The surface covered by this nanobody belonged to a TonB C-terminal domain-containing protein from an Oxalobacteraceae bacterium, and took in β-strands, the N-terminal loop and nearby stretches of helix. All structures and effects described here came from computational assessment of the interface, and none from experiment. Residues were numbered sequentially along each chain, without an antibody numbering scheme.

Target sequence: MFGSVDQDIGVTMYIDSWRQKVERNGNMNYRPSAPDGAREDPVVTVSIRSDGSVEEIAIVRSSGLPEIDNAVRRIVGLYARYGAFPPDLARRYDVIEIRRIWRFDDKLRIREEMR

Starting nanobody: QVQLVESGGGLVQPGGSLRLSCAASGSNVSRTSMGWYRQAPGKQRELVAHIRIAGITNYADSVKGRFTISRDNAKNTVYLQMNSLKPEDTAVYYCNEANLVYGKGGNLLPAEYLSWGQGTQVTVSS

Backbone model:
């Protein structure tokens, strides 16, 4: 399939702002363990309403470790609201779904999926 | 890898009904947003219906009240029930998995991770 076609700069900027907040929160509130076992980086969709509230957290692909998958939910849920959509964006959209790979290395990094 | 296979298309008279199916593999339809798009000859692909992870549905104005999107998690399949079909519904219908933006009338754009089926033809003619 052709790559991502996110043509709305407002959406792109909102997602990036959200990512930065989540990474900061995760790095302040979660200390990644140094596991020796095989694991995968989970793929997670977080759905955000126009008022900044979380609509849904869905683990699309599990890490294979419950403590990692639970950490995703804890990190997102520690802060009940993210920033509200700017007015222009809120006028156009009610919900933004943000699907990303959550990489827990020396710190949390949230990455786009490769095609 | 995600694979989406549509079926159920065909030739139908105006006023008739069809049920399209989208069988998914490599993905979990209950944990991702799924949609149906259509493309008529010479036109751009357009949204028909979406079902969000939370189960909330959204429809293009042109199909509201006539089309219903649903899913069967046990079969990992998404459906589009199409009733009261009109000639203007003639198109190739594509199933899709994407990280989407849902709006009040704004454009819905496919996201960074985009899976499309091969399409199934629906022809509505007398």
């Amino acid at each position: 399939m052709f790559g991502s076609v996110d043509q709305d700069i407002g959406v792109t900027m909102y997602i990036d702002s959200w990512r930065q907040k989540v990474e900061r929160n995760g790095n302040m509130n979660y200390r990644p363990s140094a596991p020796d076992g095989a694991r995968e980086d989970p793929v997670v969709t977080v759905s955000i309403r126009s008022d900044g509230s979380v609509e849904e957290i869905a683990i699309v692909r599990s890490s294979g470790l419950p403590e990692i998958d639970n950490a995703v939910r804890r990190i997102v849920g520690l802060y009940a609201r993210y920033g509200a959509f700017p007015p222009d964006l809120a006028r156009r959209y009610d919900v933004i779904e943000i699907r990303r790979i959550w990489r827990f290395d020396d710190k949390l990094r949230i990455r786009e999926e490769m095609r | 890898q995600v694979q989406l296979v549509e079926s159920g298309g065909g030739l139908v008279q105006p006023g008739g009904s069809l049920r399209l199916s989208c069988a998914a593999s490599g993905s979990n339809v209950s944990r991702t947003s799924m949609g149906w798009y259509r493309q008529a000859p010479g036109k751009q692909r357009e949204l028909v219906a979406h079902i969000r992870i939370a189960g909330i549905t959204n429809y293009a104005d042109s199909v509201k009240g006539r089309f219903t999107i649903s899913r069967d998690n046990a079969k990992n399949t998404v459906y589009l029930q199409m009733n009261s079909l009109k000639p203007e519904d003639t198109a190739v219908y594509y199933c899709n998995e994407a990280n989407l933006v849902y709006g009040k009338g704004g454009n819905l754009l496919p996201a960074e991770y985009l899976s499309w089926g091969q399409g199934t033809q629906v022809t509505v003619s007398s």

The first step, N99T in CDR3, was predicted to be helpful. The starting nanobody could not be placed reliably on the target, whereas the variant settled with T99 against target E97. Threonine is β-branched and favors an extended backbone, so it may have helped shape CDR3 to lie along that target strand. This variant became the incumbent, the best design so far and the basis for further replacements.

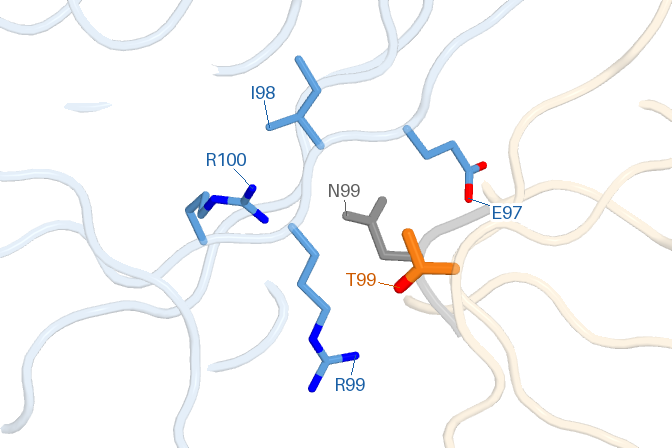
N99T near target E97, I98, R99 and R100, with the old side chain in gray, the new one in orange and target residues in blue. Only one of the repeated predictions is pictured each time, with dashes for its possible hydrogen bonds; the discussion ignores those that don't recur across predictions.

S33F in CDR1 made the nanobody far less likely to bind, by the model. S33 had formed a hydrogen bond with target E97, and with phenylalanine no dependable binding arrangement emerged. A large ring without a hydroxyl probably fitted poorly beside the carboxylate. Serine stayed.

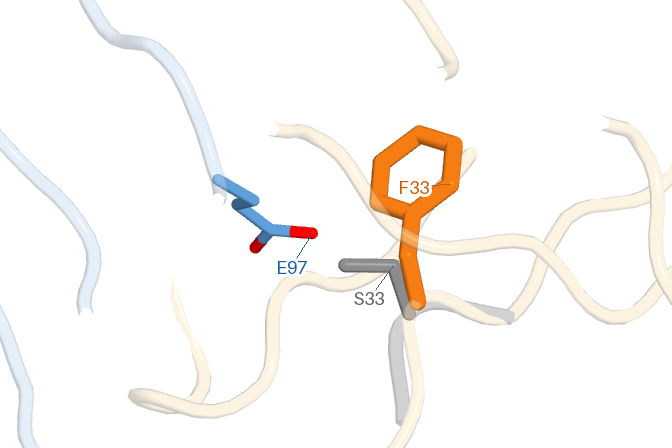
S33F overlaid on the earlier design's pose, beside target E97.

With E112N in CDR3, predicted affinity was essentially unchanged. The glutamate had made no lasting contact, while asparagine hydrogen-bonded to target S4, and binder T32 came to rest on target V60. These additions brought no net benefit, perhaps because an exposed hydrogen bond merely replaces one to water. The replacement was not kept.

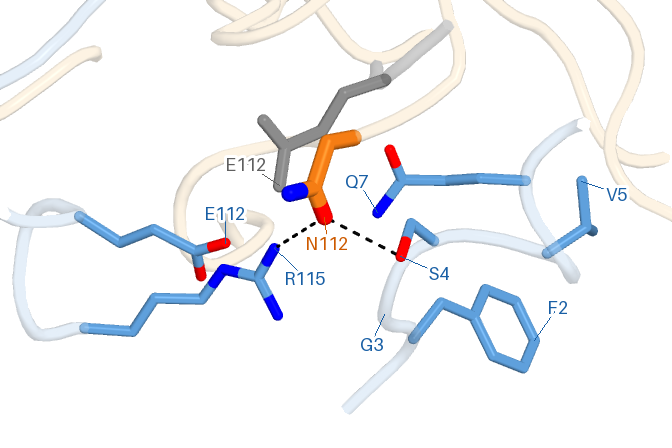
Binder E112N with target F2, G3, S4, V5 and Q7.

In CDR2, R52W was predicted to be very harmful. R52 had made a salt bridge with target E55, and the tryptophan variant had no well-defined position on the target. Loss of the positive charge, the bulk of the rigid indole, or both could have been responsible. The incumbent kept its arginine.

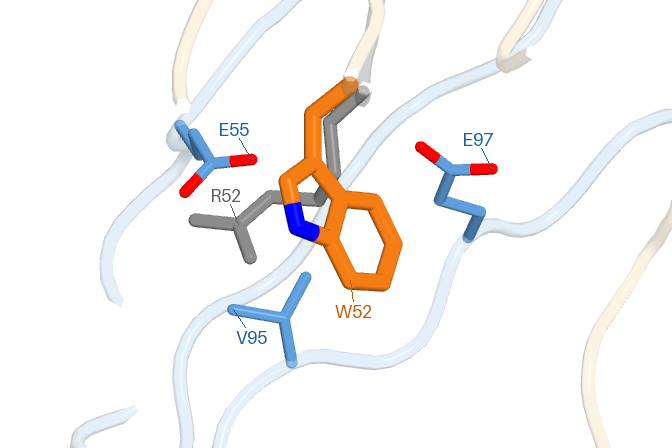
R52W overlaid on the earlier design's pose, with target E55, V95 and E97.

At the neighboring position, I53Y underperformed badly in silico. Isoleucine had nestled against target T45, E56 and A58, but with tyrosine the model found no convincing complex. That patch of strand surface seemed to accommodate a compact aliphatic group better than a long aromatic one, and the variant was dropped.

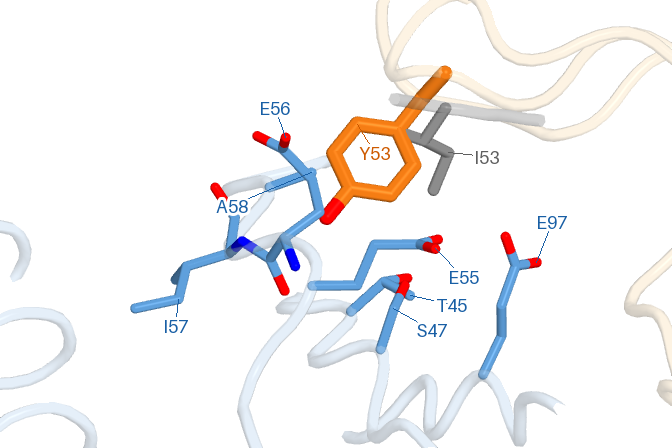
I53Y overlaid on the earlier design's pose, near target T45, E56 and A58.

K104N in CDR3 was predicted to be harmless, though no improvement. Lysine had lain against target R91 and D94 and formed a salt bridge with the latter. Asparagine instead hydrogen-bonded to target D94 and the backbone of target A90, while the main-chain bond to target R92 survived. Neutral polar contacts apparently could stand in for the charge pair here. K104 remained in the incumbent.

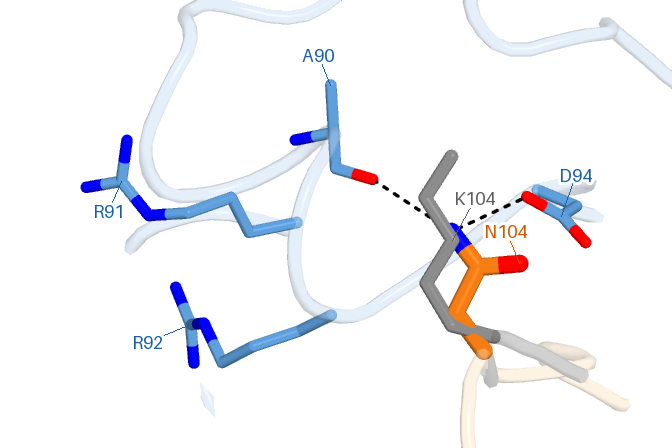
K104N among target A90, R91, R92 and D94.

Y113P, also in CDR3, performed about as well as the incumbent in silico. Tyrosine had only grazed target F2 and G3, and proline made no persistent contact, so there was probably little to lose. Elsewhere, binder K104 gained contact with target R92 and Y93, and binder L114 with target R115. Proline was not carried forward.

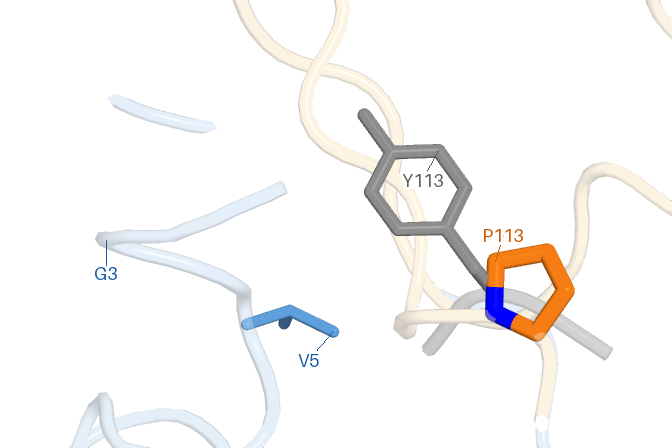
Y113P beside target G3 and V5.

L114Y in CDR3 increased predicted affinity. Leucine had leaned on target R99, yet tyrosine held no stable contact in this model. Binder E112 gained a salt bridge with target R100, while binder K104 and L109 drew away from target R91 and Y93, respectively. The contacts did not clearly explain the gain, which may have arisen from a change in loop shape. The new incumbent carried N99T and L114Y.

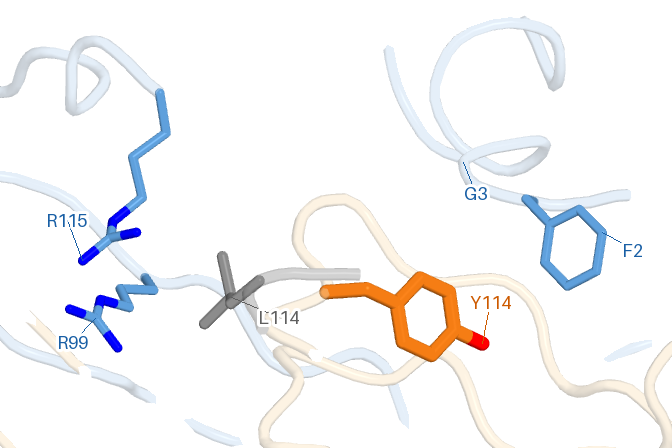
L114Y with target F2, G3, R99 and R115.

The next step, V101I in CDR3, decreased predicted affinity. Both residues sat against the hydrophobic group of target V11, Y93 and I96. With isoleucine, binder L109 regained target Y93, but binder L100 lost a backbone hydrogen bond to target E97. Valine may already have filled the space, leaving the extra carbon to nudge the adjacent backbone. It was retained.

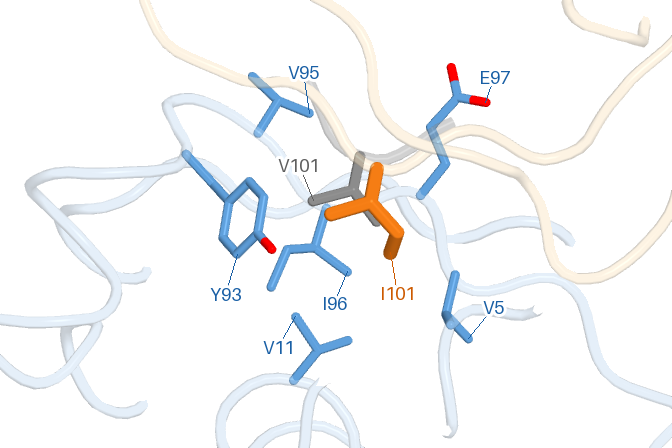
V101I among target V5, V11, Y93, I96 and E97.

R31F in CDR1 left the design much less likely to bind, by the model. Arginine had hydrogen-bonded to the backbone of target I59, whereas phenylalanine rested on target A58. Binder K104 and L109 recovered their contacts with target R91 and Y93, but this did not compensate. A polar partner for the target backbone appeared to matter more than added nonpolar contact, and the incumbent stood.

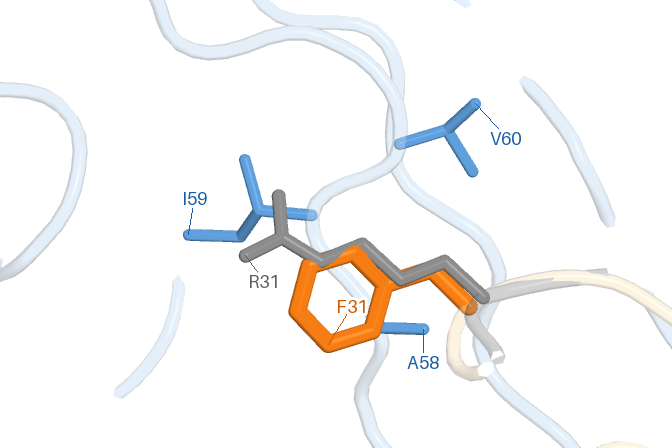
R31F next to target A58, I59 and V60.

Y102F in CDR3 had little effect on predicted affinity. Either residue made main-chain hydrogen bonds with target D94 and V95, and phenylalanine also pressed against target V95 and E97. Other contacts shifted both ways: for example, binder Y113 gained a backbone bond with target G3 as binder L100 lost one with target E97, and binder Y114 took over from W116 against target F2. The hydroxyl seemed dispensable, but with nothing gained, tyrosine stayed.

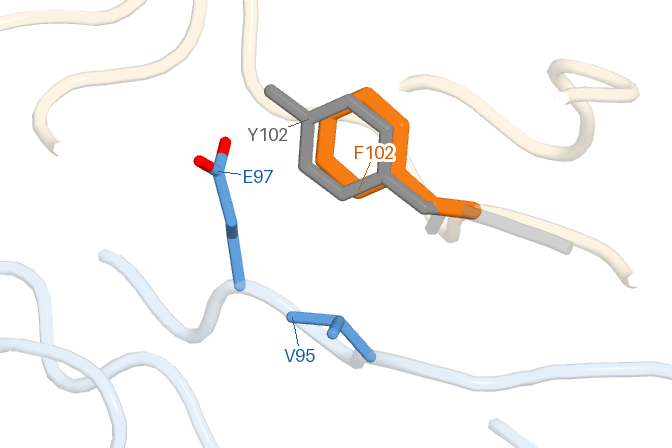
Y102F alongside target V95 and E97.

A98R, near the start of CDR3, was predicted to be harmful. Alanine and arginine alike only brushed target E97, so the contacts offered no explanation. The long, charged side chain may have been awkward to house at the base of the loop. It was discarded.

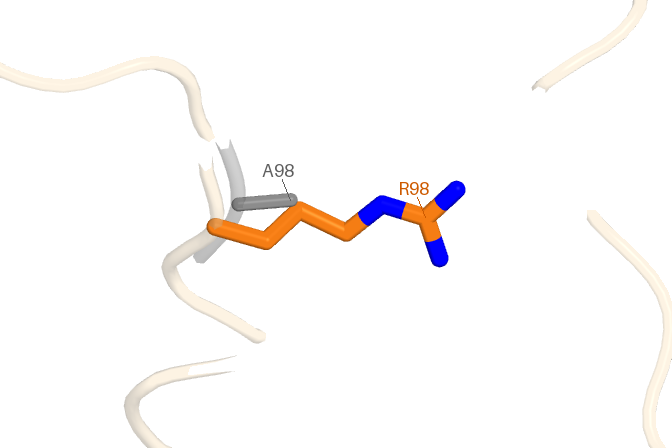
A98R, with no target residue close enough to be drawn.

Back in CDR2, I53A underperformed the incumbent in silico. Where isoleucine had fitted against target T45, E56 and A58, alanine lost T45 and scarcely reached the others, although binder K104 regained target R91. Taken with the larger penalty for tyrosine, this suggested a site suited to a medium-sized hydrophobic side chain. I53 was kept.

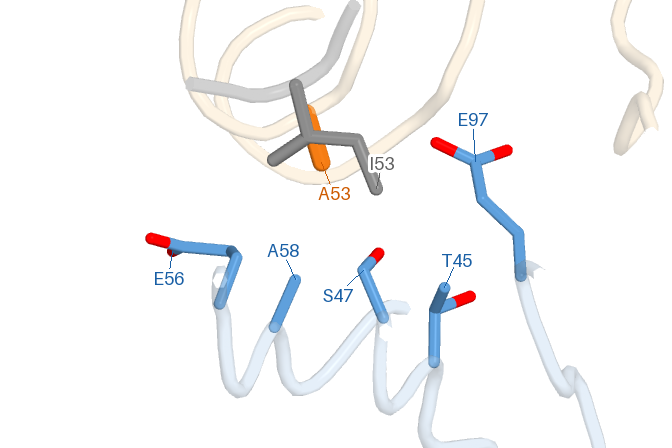
I53A facing target T45, S47, E56 and A58.

With A111L in CDR3, predicted affinity increased greatly. Alanine had skimmed target G3, S4 and V5, while leucine formed a backbone-to-backbone hydrogen bond with V5. Binder K104, L109 and E112 gained contact with target R91, Y93 and G3, respectively. Binder A54 parted from target E55, and binder E112 gave up its salt bridge with target R100. Since alanine has the same backbone groups, leucine probably acted indirectly, by seating this stretch along the target's N-terminal loop. The replacement joined the incumbent.

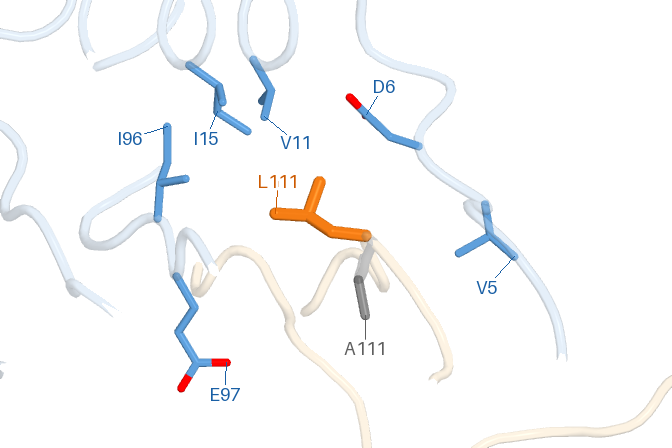
A111L with target V5, D6, V11, I15 and I96.

T32N in CDR1 was predicted to be strongly harmful. Threonine had rested on target V60, and asparagine exchanged this for a hydrogen bond to target R99. Binder V101, L109 and L111 gathered on target V5, but V101 lost target V11 and binder E112 lost target G3 and S4. Threonine's methyl group likely suited the valine better than an amide did, and the distant changes suggested a wider shift in the fit. The variant was set aside.

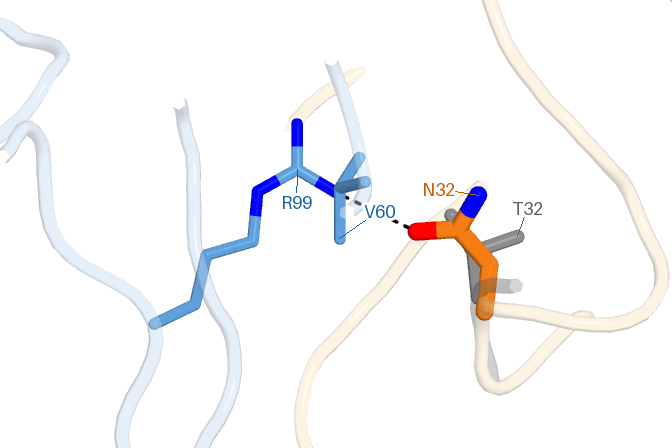
T32N near target V60 and R99.

The best design overall combined N99T, L114Y and A111L, all in CDR3. It far outperformed the starting nanobody in silico and had a confidently modelled interface, in which Y114 now lay against target R99 and E113.

Final nanobody: QVQLVESGGGLVQPGGSLRLSCAASGSNVSRTSMGWYRQAPGKQRELVAHIRIAGITNYADSVKGRFTISRDNAKNTVYLQMNSLKPEDTAVYYCNEATLVYGKGGNLLPLEYYSWGQGTQVTVSS

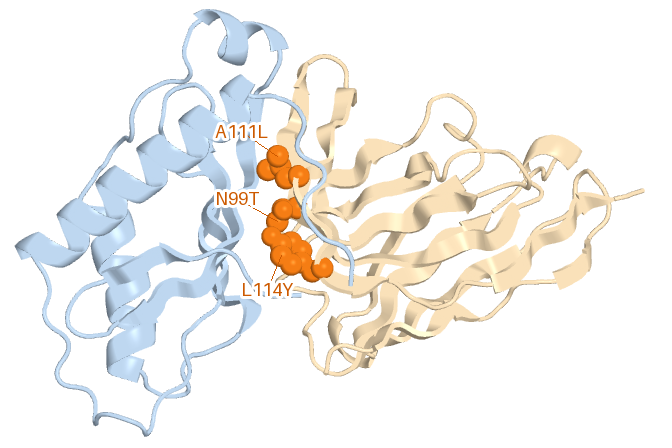
The whole final complex, with the target in pale blue, the binder in pale orange and side chains that differ from the start as orange spheres.

For this target, the predictions favored a CDR3 that paired its backbone with the strand from target D94 to E97, through binder L100 and Y102, and with target V5, through binder L111. The preferred side chains were threonine at 99, valine at 101 against target V11, Y93 and I96, leucine at 111 and, for less clear reasons, tyrosine at 114. Binder positions 102, 104, 112 and 113 tolerated the alternatives tried. A salt bridge from binder E97 to target R99 and contact between framework W116 and target F2 also featured in the final model, though neither binder position was varied.

In CDR1 and CDR2, the predictions favored a hydrogen-bonding arginine at 31 for the backbone of target I59, threonine at 32 for target V60, a small hydroxyl-bearing residue at 33 for target E97, a positive charge at 52 for target E55 and a medium aliphatic group at 53 for target T45, E56 and A58. They argued against aromatic rings at 31, 33, 52 and 53, an amide at 32, trimming 53 to alanine, arginine at 98 and extra bulk at 101.